# Mutations at the interface between an antibody Fv and threonyl-tRNA synthetase

Target, threonyl-tRNA synthetase from Nitrososphaerota (possibly a single domain): MIYALLEKFAKQIKNGERPQFPLWLAPAQVRLIPLKDDFLEFTSKLANKLTEQNIRVDIDDRNDTINKRIRDAEKEWISYVLVIGEKEVNSPSLSVRDRATGDVRQLPLEDFVKEIKDATNGKPVSKLNSAILLSQRPQIMV

Starting antibody Fv: VH: EVQLQESGPSLVKPSQTLSLTCSVTGVSVTSDNLNWIRKFPGNKFEYMGYIDDNGNTLYNPSLKSRISFTRDTSKNQFYLKLNSVTTEDTATYYCAILTKMIWGAGTTVTVSS VL: DVVMTQSPVSLPVSLGDQASISCRSSQSVEDEFGNNWLHWFLQKPGQSPKLLIYKASNRASGVPDRFSGSGSGTDFTFKISRVEAEDLGVYFCFQWATKVPTFGGGTKLEIK

Here is the predicted structure of the unmutated complex.
Amino acid sequence: MIYALLEKFAKQIKNGERPQFPLWLAPAQVRLIPLKDDFLEFTSKLANKLTEQNIRVDIDDRNDTINKRIRDAEKEWISYVLVIGEKEVNSPSLSVRDRATGDVRQLPLEDFVKEIKDATNGKPVSKLNSAILLSQRPQIMV
Amino acid sequence: EVQLQESGPSLVKPSQTLSLTCSVTGVSVTSDNLNWIRKFPGNKFEYMGYIDDNGNTLYNPSLKSRISFTRDTSKNQFYLKLNSVTTEDTATYYCAILTKMIWGAGTTVTVSS
Amino acid sequence: DVVMTQSPVSLPVSLGDQASISCRSSQSVEDEFGNNWLHWFLQKPGQSPKLLIYKASNRASGVPDRFSGSGSGTDFTFKISRVEAEDLGVYFCFQWATKVPTFGGGTKLEIK
């Protein structure tokens, strides 16, 4: 099983494609990135709603630039990245950065949850196995 | 200061295409969703749709694909085209940023022969 | 489409009176966070719409405390505790819980 996944990822990279986890296997399916600490309360509520729906979600609350946090999410192959700014807090829709398509789409939470559940239907469900706040995770780099 | 200002013809003949411009100052046209909303005689508002910060559009289905939005980031302008107009398209047209509830002053368009 | 029913259509008042306007939606405008995506705005002749109340009960910046909003789900009320001459115009409710927002028919606040 794991050997087939590693070979698939290597072929994607060799072909100039963006490697992707199958959504049901992704360690974190959704990463939330609040632009400012002012948005952390909303972001935490959103994370709780997603977790209640058995979606593995984490929050990049680190004191880094937005561009660095997005790039880190790209390096980790995060399937969905949601940047939470003033627009997102002040509208009924989320801005969803979709790794698979490369697009950013606007859709309500209910529709986003349905999309993930449809894509993981019939697959094992697991919990996030790391701290939900990235600032509380051990540093991995040297 | 964010400001929105609509411009275009005040009179359009039936079956023609209505073209309107929203000029944006104080922010980029790519900084938030830009919306077109119209108000008919008799105080009836109709939401027409938006263009988002990536250029994707959403249109009110009631306009039956007669409508299209585009923008010009170098001029900081947002455009409405409404094809095949009838007298029922007579309205005041507004552009707006709904997350901030900022509206333009509106431009009144009369459709008549 | 979410149908917004606003009443009354016309509301004659004397200055200093309380005014009350009702707005009902054909389906709930409450989201999963408890936000009610129902806004109230005023439009005076020849002017842009002006936001007064957002998310059912929050006064917009610079809006006097004589303006208030209440309600949840499908039933909403807008109140002016003491009407002043500058308050005259047409008041609208507006829902943004759906992809295509919809508007109430308006209430004209006018002097008796």

Numbering is sequential along each chain rather than by an antibody scheme. Antibody residues are marked heavy or light, and all others belong to the target. Every structure and binding change described here is computed from a model, and none is measured.

In the starting complex, the heavy chain meets K87 and N90 on a target helix and V104 and Q106 on a strand. The light chain covers the S91–P92 loop and a helical surface formed by F42, K45, L46, K49 and L109, with E110 nearby. Each candidate is built from, and compared with, the working design, meaning the best one so far.

## 1. Heavy D53Q

Heavy D53Q is predicted to weaken binding greatly. The original CDR-H2 aspartate forms a salt bridge with K87, whereas the glutamine candidate cannot be placed reliably on the target. Glutamine is longer and neutral, so loss of the charge pair is a likely cause.

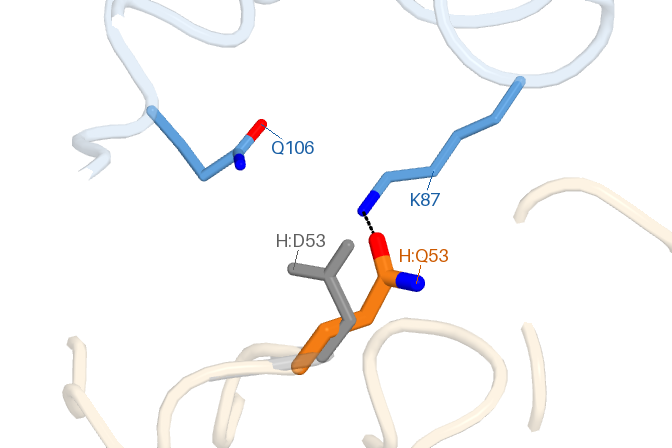
Heavy D53Q beside target K87 and Q106, with the old side chain in gray, the new one in orange and target residues in blue. The close-ups each come from a single predicted structure, whose polar contacts are dashed; only those that persist from model to model count as bonds in the text.

## 2. Heavy D53T/light W37F

This pair gives a much poorer predicted binder, with no dependable docking arrangement. Threonine cannot reproduce the salt bridge to K87, and phenylalanine offers less surface than the framework tryptophan that rests on N90, S91 and P92. Their separate effects are unknown.

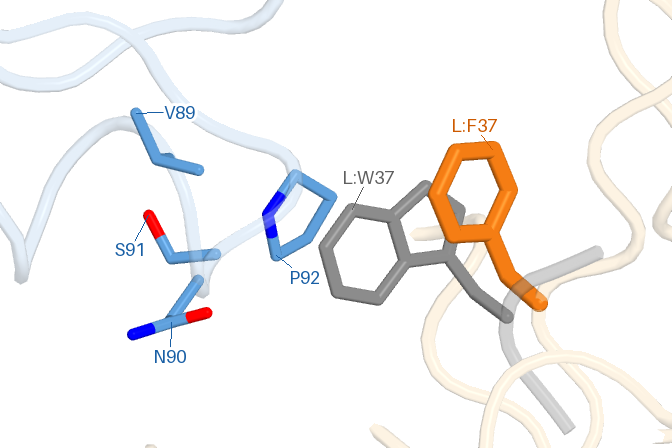
Light W37F, overlaid on the earlier design's pose, with target V89, N90, S91 and P92.

## 3. Heavy D53Y/light F33W

Together, heavy D53Y and light F33W are predicted to diminish binding sharply, and the complex is again unresolved. Light F33, in CDR-L1, lies against F42, K45, L46, K49 and L109, where tryptophan may be too bulky. However, the heavy chain also loses its charge partner for K87, which might suffice to explain the result.

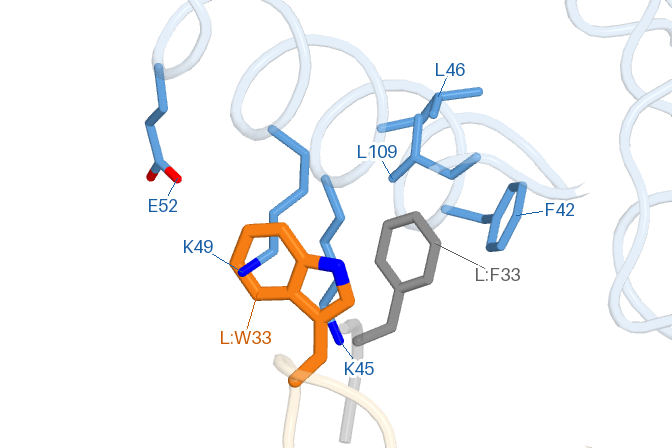
Light F33W, overlaid on the earlier design's pose, with target F42, K45, L46, K49, E52 and L109.

## 4. Light E32D

Predicted binding is essentially unchanged by light E32D, and the starting sequence remains the working design. The CDR-L1 glutamate makes a backbone hydrogen bond with K49 but sits near the like charge of E110. The shorter aspartate keeps that bond, avoids the close approach and leans on K49 and L109. Its remaining negative charge may limit any benefit.

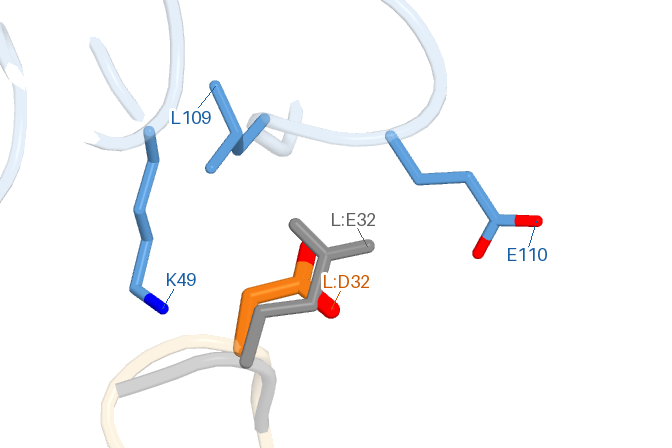
Light E32D with target K49, L109 and E110.

## 5. Heavy N54A

Heavy N54A is predicted to weaken binding severely. The CDR-H2 asparagine rests against V104, and with alanine no credible binding mode emerges. That modest contact hardly accounts for so large an effect; a side chain extending beyond a methyl group may also help support the loop.

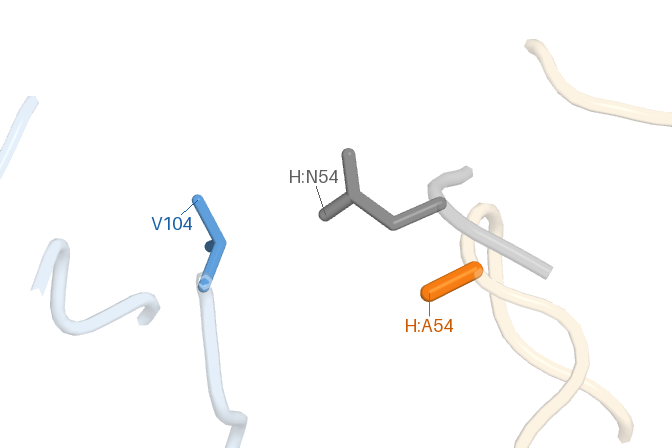
Heavy N54A beside target V104.

## 6. Heavy T99S

Heavy T99S leaves predicted binding about the same and is not retained. Threonine in CDR-H3 sits against K87 and N90, while serine, lacking its methyl group, only grazes them. Light F33 also loses contact with F42. Close packing at these points appears dispensable in this design.

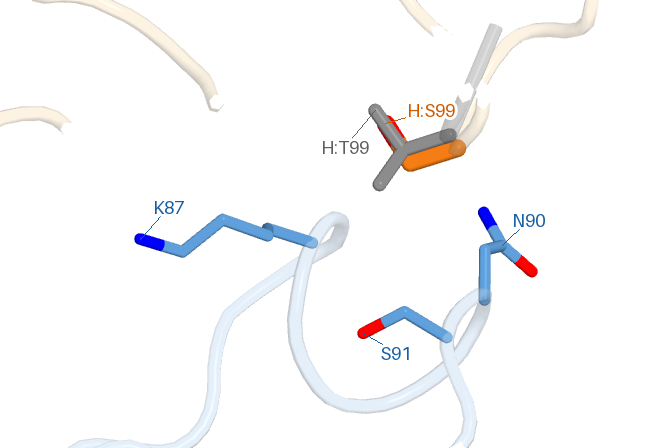
Heavy T99S with target K87, N90 and S91.

## 7. Heavy Y50T

The heavy Y50T candidate is a far poorer predicted binder and has no well-defined position on the target. The CDR-H2 tyrosine only brushes Q106, so direct contact explains little. Its ring may instead brace the neighbouring antibody loops in a way that a small threonine cannot.

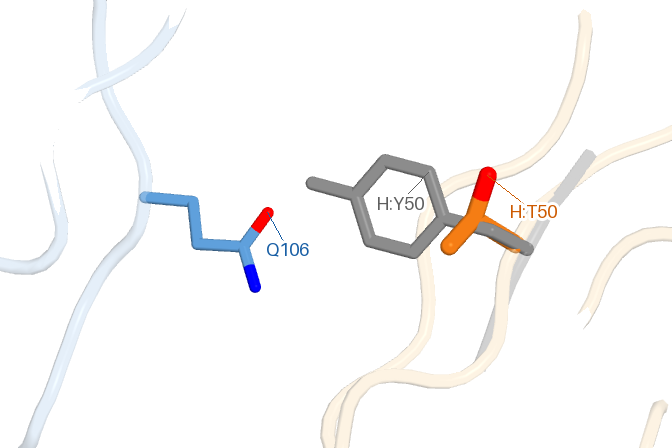
Heavy Y50T, overlaid on the earlier design's pose, beside target Q106.

## 8. Light E32L

Light E32L is predicted to strengthen binding and becomes the working design. Leucine preserves the backbone hydrogen bond with K49 and settles against L109 and E110, where glutamate had brought two negative charges together. Since aspartate gave no gain, the benefit plausibly comes from removing the charge while adding nonpolar surface.

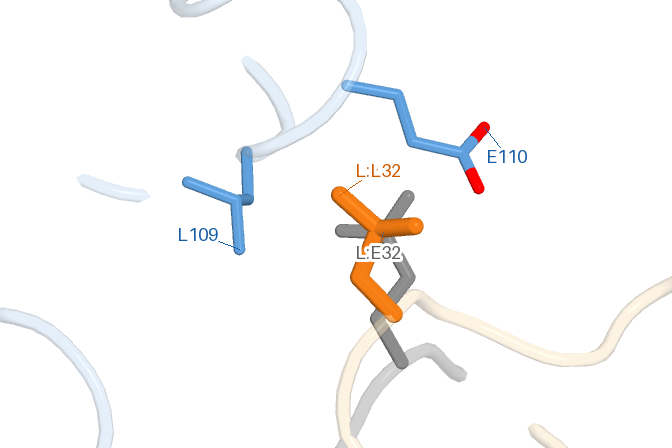
Light E32L with target L109 and E110.

## 9. Heavy N54R

Heavy N54R makes no appreciable difference to predicted binding, so the working design stands. Asparagine now makes only glancing contact with V104. Arginine lies against it more fully but brings a positive charge near R97, and the two effects may cancel.

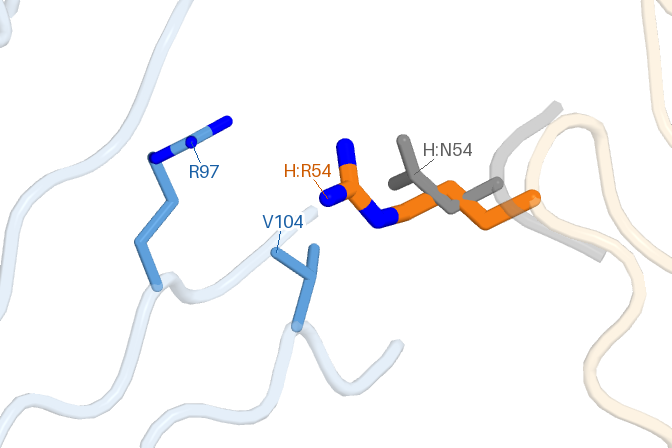
Heavy N54R with target R97 and V104.

## 10. Light W96Y

Light W96Y is predicted to diminish binding greatly. The CDR-L3 tryptophan covers S91 and P92, whereas the tyrosine candidate yields no trustworthy complex. Proline stacks well on aromatic faces, and this loop may need the broader indole ring.

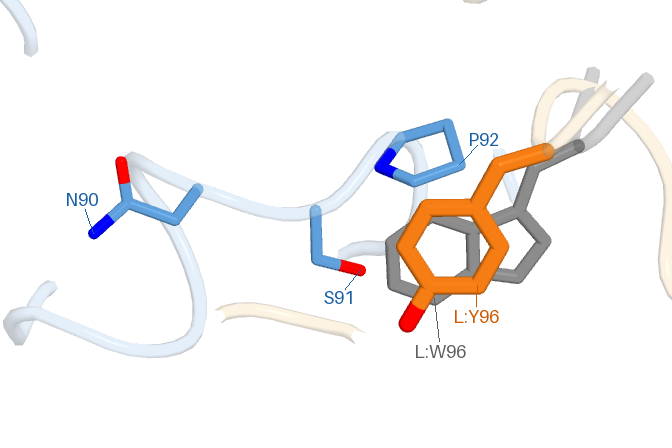
Light W96Y with target N90, S91 and P92.

## 11. Heavy N54R/light D31N

This combination is predicted to boost binding, and both mutations enter the working design. Heavy R54 again contacts V104 close to R97. Light D31 had no persistent target contact, but asparagine there just reaches E110. Light L32 gains a backbone hydrogen bond with E110, while heavy N56 loses its bond to the V104 backbone.

Because heavy N54R alone was neutral, the gain points to light D31N, at least alongside the arginine. Removing another negative charge probably eases the approach of CDR-L1 to E110.

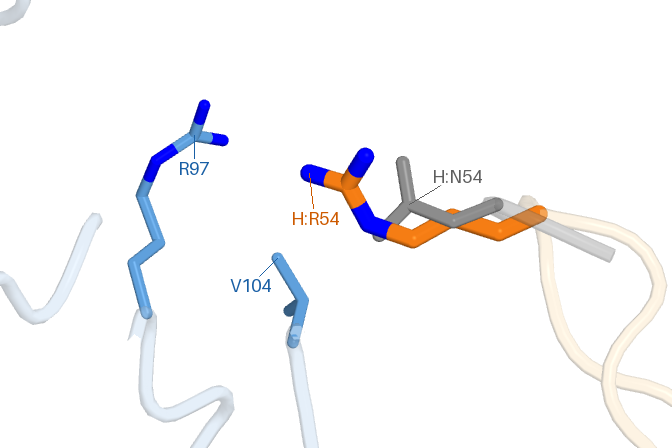
Heavy N54R, one of this candidate's mutations, with target R97 and V104.

## 12. Light F33L

Light F33L gives a better predicted binder and is carried forward. Like phenylalanine, leucine contacts F42, K45, L46, K49 and L109, and across the interface heavy N56 recovers its hydrogen bond to the V104 backbone. The smaller, more flexible side chain may fit this partly hydrophobic surface more easily and let the whole Fv settle.

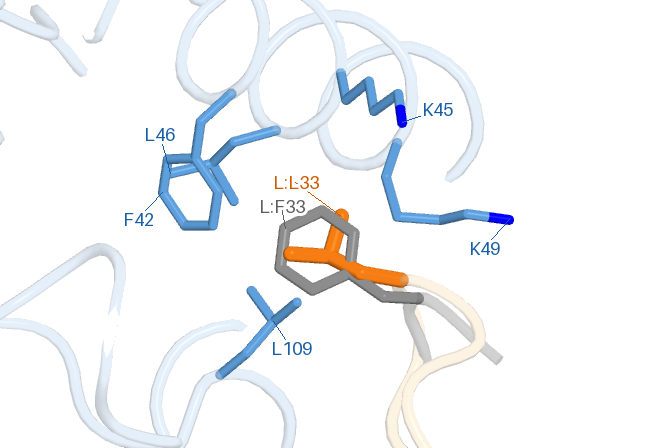
Light F33L with target F42, K45, L46, K49 and L109.

## 13. Heavy D32E/light L32W

Heavy D32E/light L32W is predicted to weaken binding and is set aside. Tryptophan keeps the leucine's contacts with L109, E110 and V113, including the backbone hydrogen bond, and extends to K49 and Q53. In CDR-H1, however, glutamate loses the contact that aspartate made with K87. Heavy Y50 no longer rests on Q106, and the bond from heavy N56 to V104 disappears. The wider light-chain footprint thus comes with heavy-chain losses, though neither mutation can be singled out.

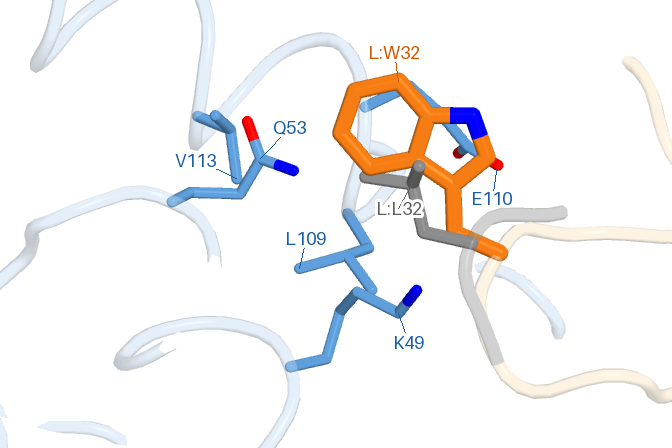
Light L32W with target K49, Q53, L109, E110 and V113.

## 14. Light L32T

With light L32T, the Fv is a poorer predicted binder. Threonine keeps the backbone bond with E110, adds another hydrogen bond to it and lies against K49 and L109, while light K99 gains a salt bridge with D111. Yet the leucine's packing against E110 and V113 is lost, as is that of heavy T99 against K87. Exposed polar interactions compete with water and may not repay the lost packing, so leucine stays.

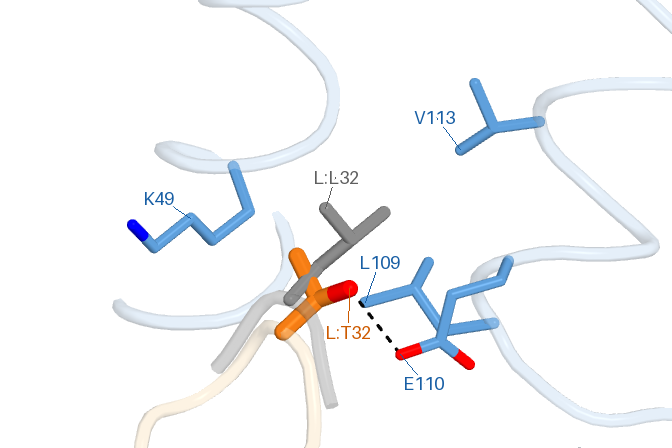
Light L32T with target K49, L109, E110 and V113.

## 15. Heavy T99D

Heavy T99D is predicted to diminish binding substantially. Aspartate contacts K87 and N90 as threonine does, but forms no salt bridge with the lysine, and heavy D32 loses its own contact with K87. Given that serine was tolerated earlier, the likely problem is a partly buried charge near a lysine already paired with heavy D53.

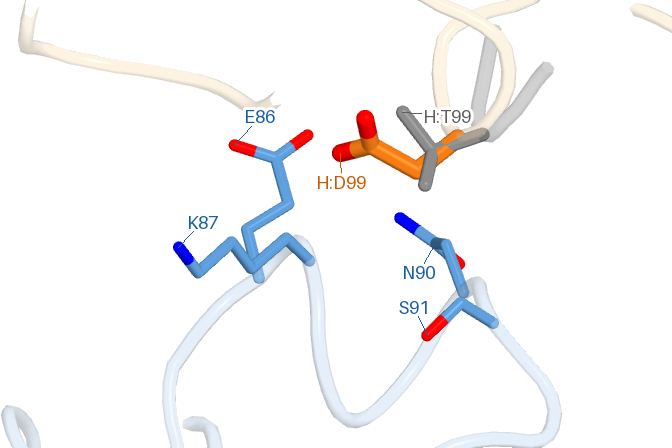
Heavy T99D with target E86, K87, N90 and S91.

## 16. Light L33V/light W37T

These mutations are predicted to weaken binding drastically, leaving no reliable model of the complex. Valine has less reach than leucine toward F42, L46 and L109, and threonine removes the aromatic surface against N90, S91 and P92. Either or both could be responsible, and neither is kept.

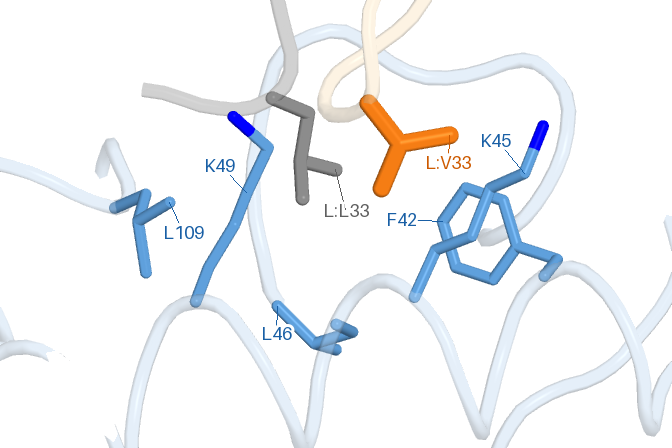
Light L33V with target F42, K45, L46, K49 and L109.

## The resulting design and what the target favors

The best design is candidate 12, carrying heavy N54R and light D31N/E32L/F33L. It is a far better predicted binder than the starting Fv, although its modelled interface is only moderately certain.

Final sequence: VH: EVQLQESGPSLVKPSQTLSLTCSVTGVSVTSDNLNWIRKFPGNKFEYMGYIDDRGNTLYNPSLKSRISFTRDTSKNQFYLKLNSVTTEDTATYYCAILTKMIWGAGTTVTVSS VL: DVVMTQSPVSLPVSLGDQASISCRSSQSVENLLGNNWLHWFLQKPGQSPKLLIYKASNRASGVPDRFSGSGSGTDFTFKISRVEAEDLGVYFCFQWATKVPTFGGGTKLEIK

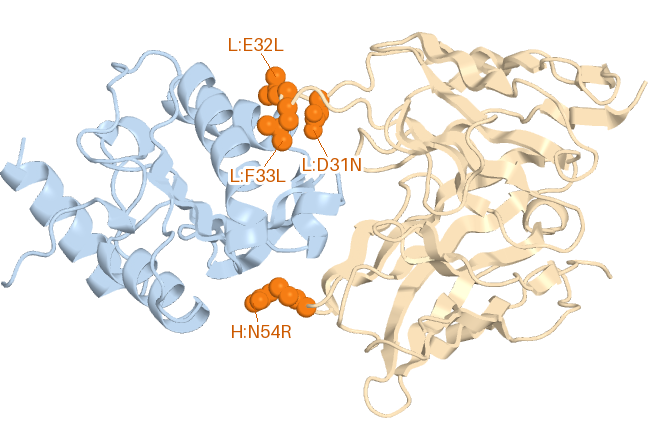
The whole final complex, with the target in pale blue, the antibody in pale orange and side chains that differ from the start as orange spheres.

The predictions favor a neutral CDR-L1 tip with medium-sized hydrophobic side chains. Leucine suits light 33 against F42, K45, L46, K49 and L109, and light 32 against L109, E110 and V113, while asparagine at light 31 appears preferable to an acid. Over the S91–P92 loop they favor tryptophan at light 96. Light W37 is also prudent to keep, although it was never changed alone.

On the heavy chain, the predictions favor aspartate at 53 to pair with K87 and a small, neutral threonine or serine at 99. Along the strand they favor tyrosine at 50 and asparagine or arginine at 54, with heavy N33 and N56 supplying hydrogen bonds to Q106 and V104. The changes they disfavor are acids near E110 or at heavy 99, loss of the K87 salt bridge, smaller side chains at heavy 50, heavy 54 or light 96, and trading the packing of light L32 for polar contacts.